# Nanobody mutations against a recombinase family protein

The target is a recombinase family protein from Gammaproteobacteria.

Target sequence: MSAQIGYIRVSSVLQNTERQLLNVELDKIFEDKCSGKDTERPALKQLLEYAREGDVVHCHDISRMARNTEDLLRLVKDFNADGITLKFHKENFIFDGTNNPMQQLMLTMLGGIYQFERTMNWFN

Starting nanobody, numbered sequentially along the chain: QVQLVESGGGSVQPGESLRLSCQASGRIEDFDSMAWYRQAPGKQRELVARITSGGSTEYGDSAWGRFTISRDNTRNTVYLQMTSLNVEDTAVYYCNGALLEPGPGRVFDLYWGRGTQVTVSS

In silico complex, binder last:
């Protein structure tokens, strides 16, 4: 019923796919390629449209999915609003939209980091 | 829905050989790749070998020089020939297929077998 979905961002197609999320039995992988200055994430957009309530989205680490702190916060909000769990394996962060104290701490910390970054940008 | 069923596992002594088979319920040439993975207790699942639809092969560090992946499209079967087995090769071996879905992005459906146990012990 619940799908186990991987999001992967790689510079070569099949070799790097196997080195991310090796210990997770995934049903489906959405893969974006990293090339030069290309910042588009068409597979991530497809993933956002595909995933449904109860699904779990796995990513190796935050940097594979999110461009910056603001992007991460927006992605977490979007996934959790639809009842989708987001898990980052390297950081061991899990966001499932519940009022779990650990998740609330992480969201508060991320929010604080984002506000700090905005403040530093104003001084630069 | 394509199903993958592994067979050929068992208990062997160090230095012996085994051949694993993965039978698909559909055409294996339709997959972008077929692969063998393994997972020992307490360890992460790791790639053992992969073969692409074009016939190119890749091997994980653990398989170097001892294992050979092959396929028979007419029988819809992928093989893993294992030689010179040692205790560290004890694991559950899983067959995997990656099928590219139609559409604008690179989206792969993954198919996994239930695994076959290989045990190497003296």
């Amino acid at each position: 019923m619940s799908a186990q979905i991987g999001y992967i961002r790689v510079s070569s197609v099949l070799q790097n796919t196997e080195r991310q999320l090796l210990n997770v039995e995934l049903d489906k992988i959405f893969e974006d390629k990293c090339s030069g200055k290309d910042t588009e994430r068409p597979a991530l957009k497809q993933l956002l449209e595909y995933a449904r309530e109860g699904d779990v989205v796995h990513c190796h680490d935050i940097s594979r999915m999110a461009r910056n702190t603001e992007d991460l916060l927006r992605l977490v909000k979007d996934f959790n609003a639809d009842g989708i769990t987001l898990k980052f394996h390297k950081e061991n962060f899990i966001f499932d939209g519940t009022n779990n104290p650990m998740q609330q701490l992480m969201l508060t910390m991320l929010g604080g980091i984002y506000q700090f970054e905005r403040t530093m940008n104003w001084f630069n | 829905q394509v199903q993958l069923v592994e067979s050929g596992g068992g208990s062997v002594q160090p230095g012996e050989s085994l051949r694993l088979s993965c039978q698909a319920s559909g055409r294996i040439e339709d997959f972008d790749s077929m692969a063998w993975y393994r997972q020992a207790p307490g360890k992460q699942r790791e790639l053992v070998a992969r073969i692409t639809s074009g016939g190119s092969t890749e091997y994980g560090d653990s398989a170097w020089g001892r294992f050979t992946i092959s396929r028979d499209n007419t029988r819809n079967t992928v093989y893993l020939q294992m030689t010179s087995l040692n205790v560290e090769d004890t694991a559950v071996y899983y067959c995997n297929g990656a099928l590219l879905e139609p559409g604008p992005g690179r989206v792969f459906d993954l198919y996994w077998g239930r695994g076959t146990q290989v045990t190497v012990s003296s």

All structures and binding effects described here are computed rather than measured.

## V to Q at position 107

V107, in the binder's CDR3 loop, rests against target K28 and F30. With glutamine here, the design scores below the starting nanobody. Q107 keeps both contacts and hydrogen-bonds to target K28 and Q46, but binder E101 loses its salt bridge to K28. The new bonds may not repay that loss and the cost of desolvating an amide.

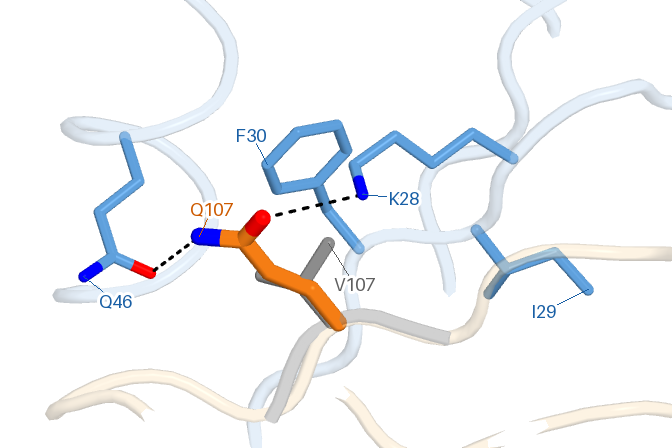
V to Q at 107 beside target K28, F30 and Q46, with the old side chain gray, the new one orange and target residues blue. Dashes in these pictures mark polar contacts in a single prediction; only those that persist from model to model count as bonds in the text.

## P to G at position 104, F to Y at 108, L to I at 110

Binder P104 touches target Q46, F108 lies against E31, and L110 contacts L26, D27 and I29. The mutant ranks about level with the start and is not kept. Positions 108 and 110 retain their backbone hydrogen bonds to target I29 and D27, while binder 104 and 105 let go of Q46 and Y108 leaves E31. Those contacts may be minor, or gains may offset losses.

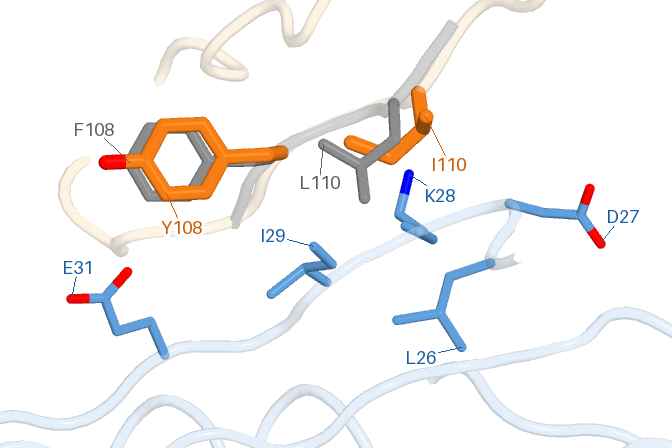
L to I at 110 and F to Y at 108, with target L26, D27, I29 and E31.

## E to Q at position 58, V to L at 107

Binder E58, in CDR2, has no consistent partner, while V107 meets target K28 and F30. The calculation strongly disfavors this pair. Q58 hydrogen-bonds to target E18, and L107 trades K28 for Q46. Leucine's shape may fit poorly, but the lost charge at 58 could also be responsible.

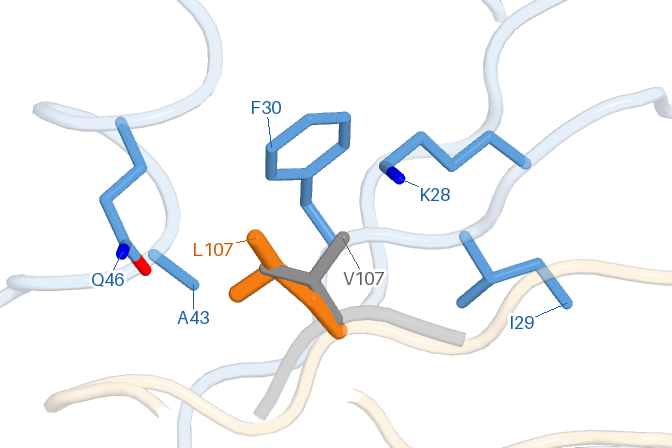
V to L at 107, with target K28, F30 and Q46.

## D to N at position 109

Binder D109 forms a salt bridge with target K28. The neutral amide leaves the ranking essentially unchanged, so the starting design stays. N109 hydrogen-bonds to the same lysine, suggesting that a polar partner suffices here without a charge.

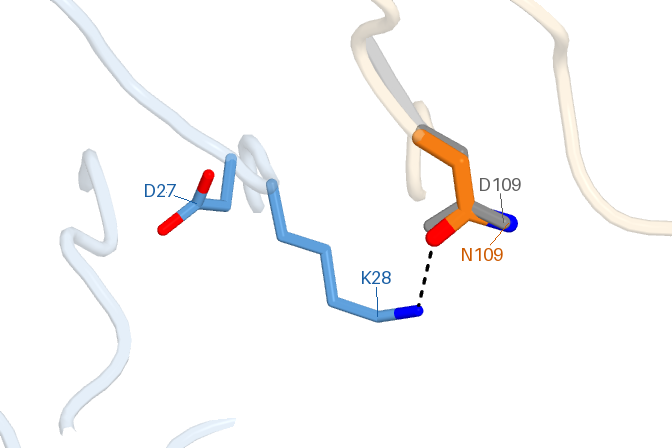
D to N at 109, with target D27 and K28.

## E to Y at position 101, D to S at 109

Both binder acids pair with target K28. Replacing them together is computed to be unfavorable. S109 hydrogen-bonds to the lysine but Y101 only grazes it, and a new contact between binder P104 and target P42 does not compensate. K28 probably needs at least one acidic partner.

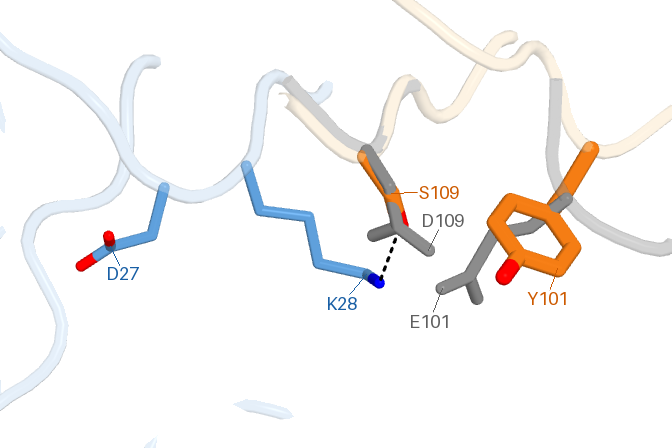
D to S at 109 and E to Y at 101, with target D27 and K28.

## G to P at position 105

Binder G105 makes a backbone hydrogen bond to target Q46. Proline ranks higher and gives the best design so far. The hydrogen bond disappears, but the ring settles against P42, A43 and Q46 on a target helix. Added nonpolar contact and a stiffer loop are both plausible reasons.

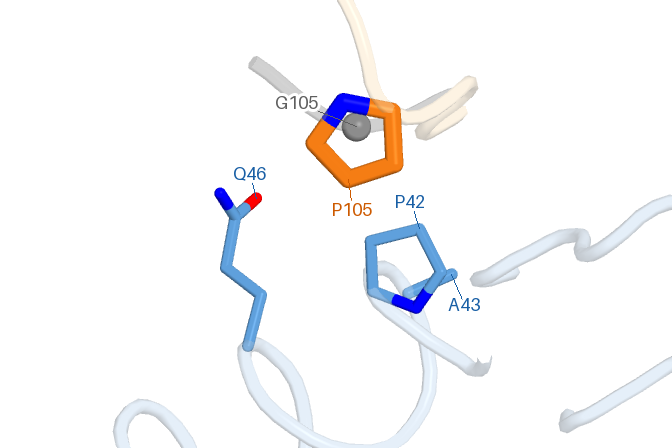
G to P at 105, with target P42, A43 and Q46.

## V to I at position 107, L to I at 110

In the P105 design, V107 touches target K28 and F30, and L110 touches L26, D27 and I29. The double mutant scores above it and is carried forward. I107 additionally reaches target Q46, I110 keeps leucine's partners, and binder framework residue Q44 gains a hydrogen bond to the backbone of target N23. Isoleucine's β-branching may suit this extended stretch, though this design cannot apportion the credit.

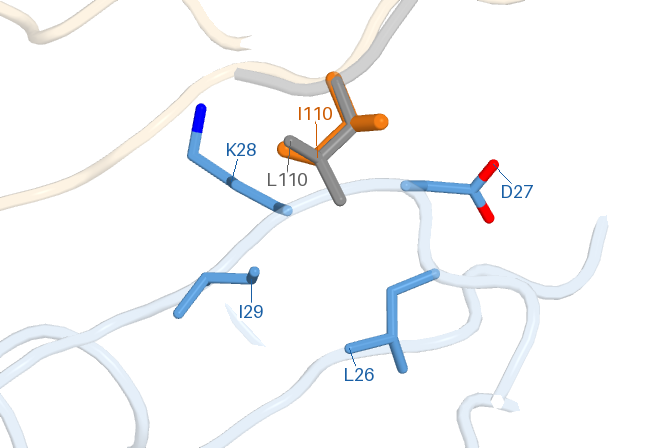
L to I at 110, with target L26, D27 and I29.

## P to K at position 105, F to N at 108

Binder P105 sits on the target helix, and F108 covers target I29 and E31. The design ranks far below the best so far. No reliable binding arrangement is predicted, perhaps because two nonpolar contacts give way to polar side chains at once.

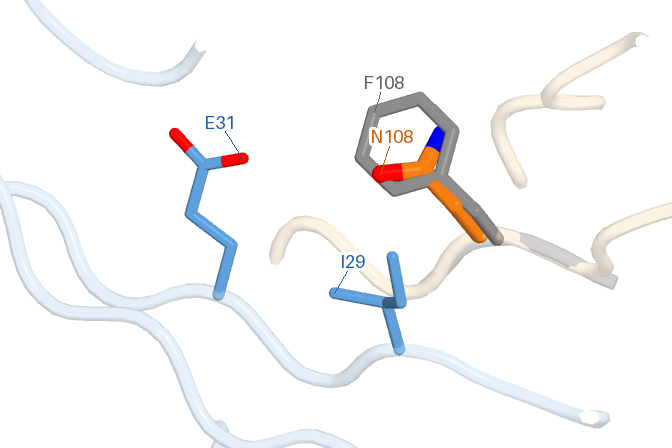
F to N at 108, with target I29 and E31.

## I to D at position 107, F to K at 108, I to K at 110

These binder residues line the target from L26 to E31. Charging all three is computed to be highly unfavorable. The calculation finds no convincing placement for the nanobody, plausibly because charges are costly to bury against L26, I29 and F30.

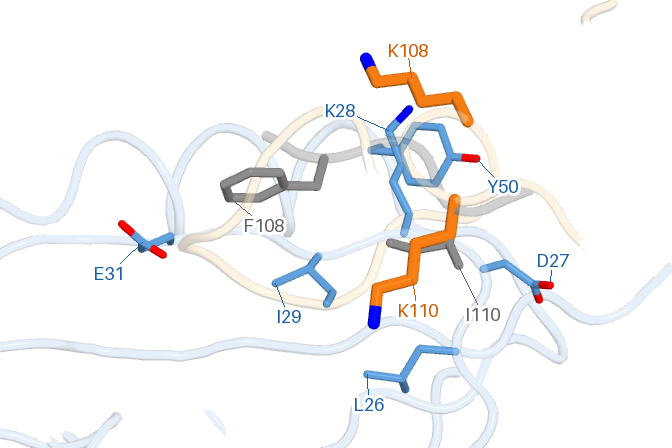
I to K at 110 and F to K at 108, overlaid on the earlier design's pose, with target L26, I29 and E31.

## Y to R at position 59, D to F at 109

Binder Y59, in CDR2, brushes target R19, and D109 pairs with K28. This design scores below the best so far. R59 remains marginally in contact with R19, while F109 leans on K28. Either the like charges or the lysine's loss of a polar partner could explain the drop.

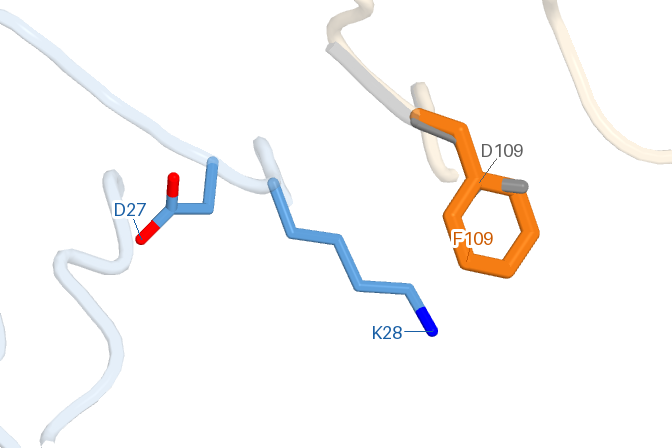
D to F at 109, with target D27 and K28.

## F to L at position 108

Binder F108 lies over target I29 and E31. Leucine makes little difference to the ranking and is not adopted. It loses E31 but keeps both the packing and the backbone bond with I29, so an aromatic ring appears dispensable.

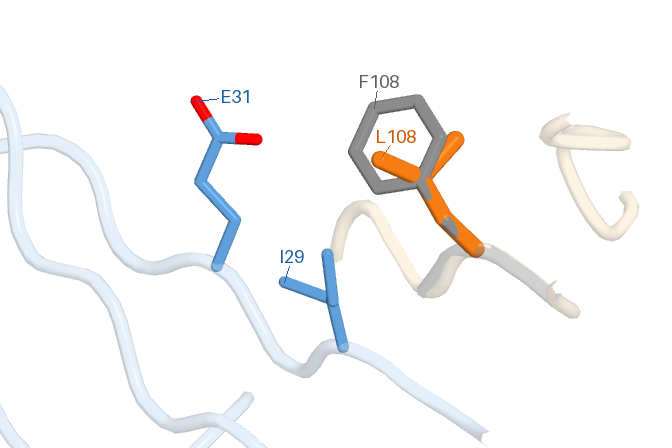
F to L at 108, with target I29 and E31.

## P to N at position 105, R to K at 106, I to L at 110

Binder P105 contacts the target helix, R106 forms a salt bridge and a backbone bond with target E31, and I110 meets L26, D27 and I29. The combination ranks lower. Most contacts survive, and N105 hydrogen-bonds to target Q46, but binder Q44 loses its bond to N23 and F108 slips off E31. Losing proline's rigidity or isoleucine's shape may be the cause.

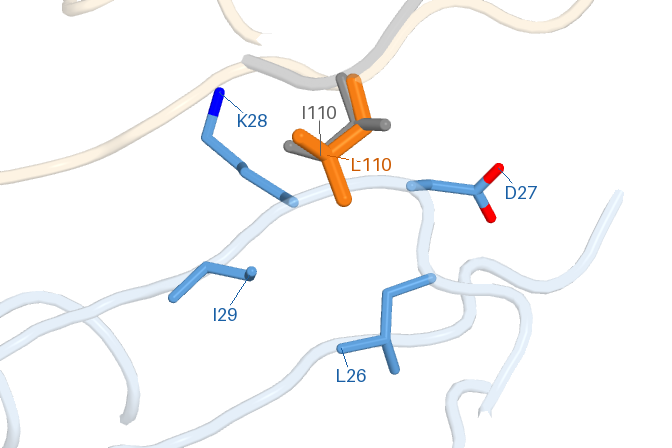
I to L at 110, with target L26, D27 and I29.

## R to N at position 106, I to N at 110

Binder R106 pairs with target E31, close to the like charge of K33, and I110 nestles against L26 and I29. The two asparagines are heavily disfavored by the calculation. No dependable complex emerges, possibly because a salt bridge and a hydrophobic anchor are removed together.

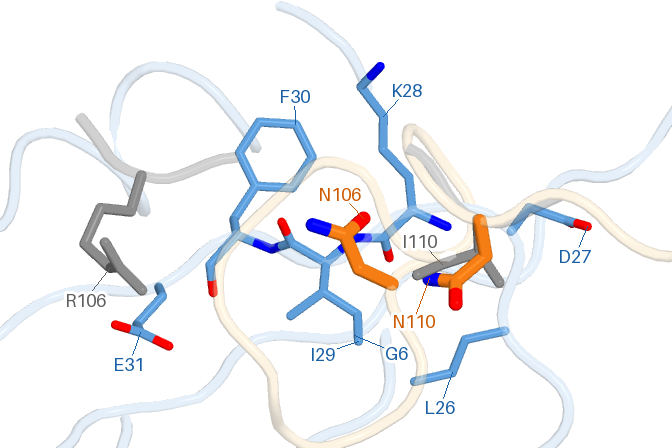
I to N at 110 and R to N at 106, superimposed on the earlier design's pose, with target L26, I29 and E31.

## I to Y at position 110

Binder I110 fits against target L26, D27 and I29. Tyrosine scores far below it. Y110 keeps the backbone bond but loses target L26, while binder F108 no longer packs against I29 and Q44 loses its bond to N23. The ring seems too bulky and may displace its neighbors.

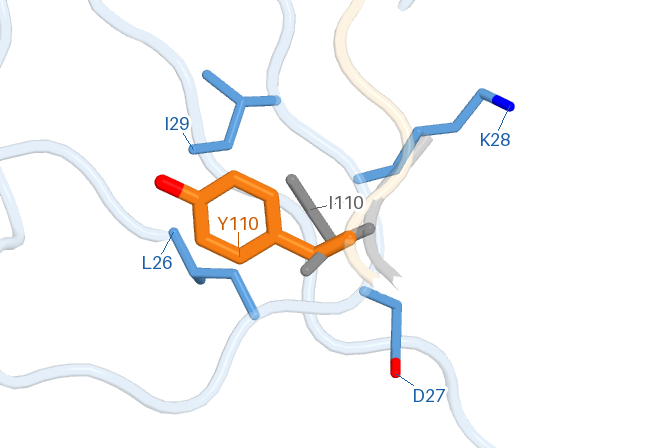
I to Y at 110, with target L26, D27 and I29.

## P to I at position 105, D to Y at 109, I to L at 110

Binder P105 touches the target helix, D109 pairs with target K28, and I110 meets L26, D27 and I29. This design ranks much lower than the best so far. I105 and L110 keep the same partners and Y109 hydrogen-bonds to K28, though the salt bridge and binder Q44's bond to N23 vanish. These modest changes do not readily explain so large a fall.

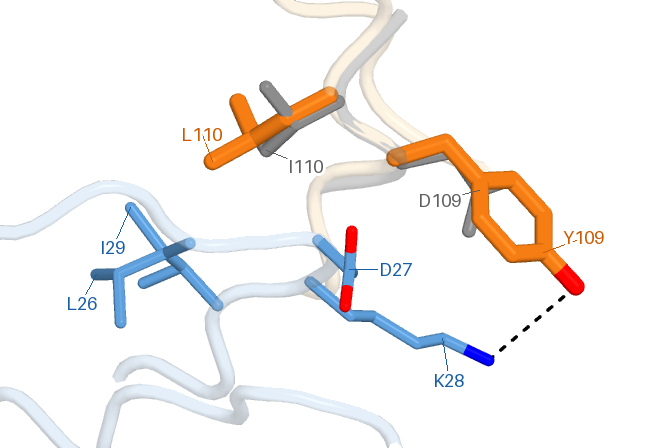
I to L at 110 and D to Y at 109, with target L26, D27, K28 and I29.

## I to V at position 107

Binder I107 contacts target K28, F30 and Q46. Returning to valine scores about the same, and isoleucine stays. Only the Q46 contact is lost, which suggests that the earlier gain from two isoleucines came mainly from position 110.

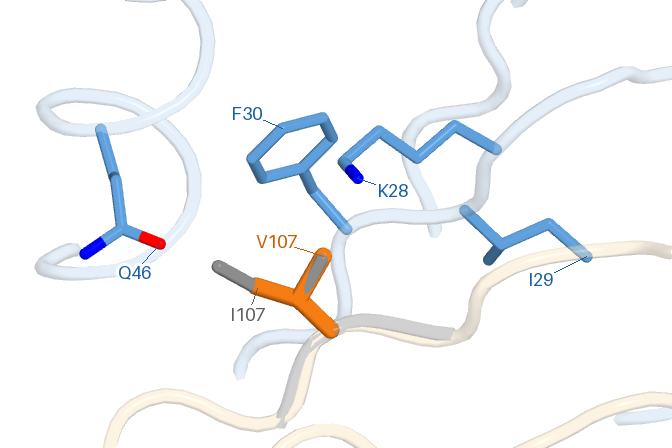
I to V at 107, with target K28, F30 and Q46.

## D to W at position 109

Binder D109 offers its charge to target K28. Tryptophan is computed to be unfavorable. It lies against target K28 and Y50, but the salt bridge goes, as does binder Q44's bond to N23. Because asparagine was tolerated earlier, bulk or the missing polar partner is a likelier cause than charge alone.

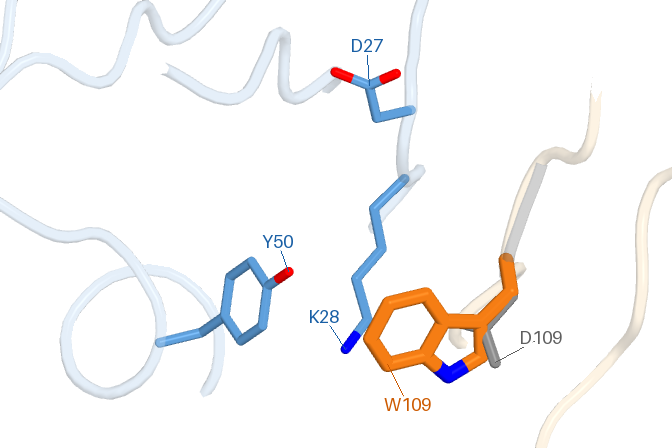
D to W at 109, with target D27, K28 and Y50.

## Y to D at position 59, D to Q at 109, I to V at 110

Binder Y59 skims target R19, D109 pairs with K28, and I110 contacts L26, D27 and I29. The triple mutant ranks higher and is kept. The backbone of D59 hydrogen-bonds to target R19, which also gains a salt bridge from binder D61. Q109 bonds to both K28 and the backbone of D27, and V110 retains isoleucine's partners. The added polar contacts may explain the gain, but no mutation is isolated.

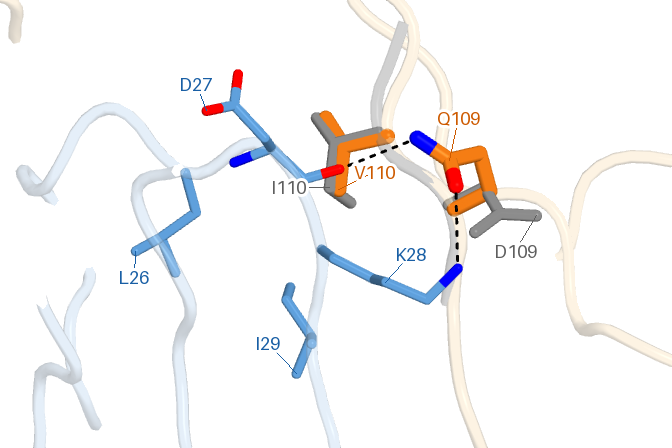
I to V at 110 and D to Q at 109, with target L26, D27, K28 and I29.

## The resulting nanobody

This last design is the best overall, and it ranks far above the start with a confidently predicted interface. It carries Y to D at 59, G to P at 105, V to I at 107, D to Q at 109 and L to V at 110.

Final sequence: QVQLVESGGGSVQPGESLRLSCQASGRIEDFDSMAWYRQAPGKQRELVARITSGGSTEDGDSAWGRFTISRDNTRNTVYLQMTSLNVEDTAVYYCNGALLEPGPPRIFQVYWGRGTQVTVSS

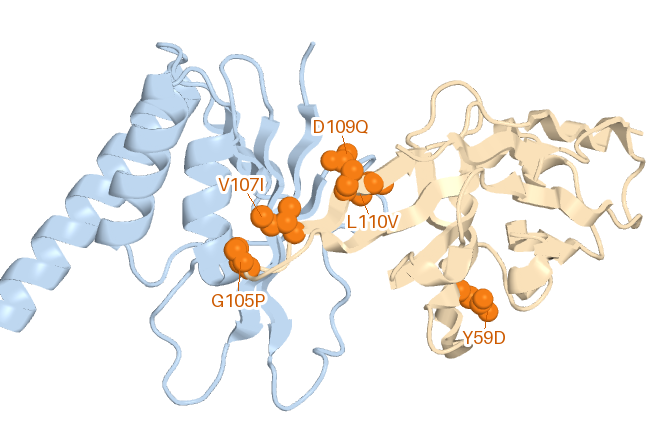
The whole final complex, with the target pale blue, the binder pale orange and side chains that differ from the start as orange spheres.

## What the target wants

The predictions favor a CDR3 that runs along the target's strand, with binder positions 106, 108 and 110 making backbone hydrogen bonds to E31, I29 and D27. The preferred side chains are proline at 105 against the helix, a base at 106 for E31, valine or isoleucine at 107 over F30, phenylalanine or leucine at 108, and a compact β-branched residue at 110 against L26 and I29.

Target K28 appears best served by an acid at binder 101 and an acid or amide at 109. In the final model, binder E58, D59 and D61 surround target R19, while framework Y37, R45, L47 and W112 hold the target loop from L22 to L26.

The calculations argue against aromatic rings at 109, tyrosine at 110, and removing both acids near K28. They also disfavor polar or charged replacements at the nonpolar positions 105, 107, 108 and 110, although most of that evidence comes from combined mutations.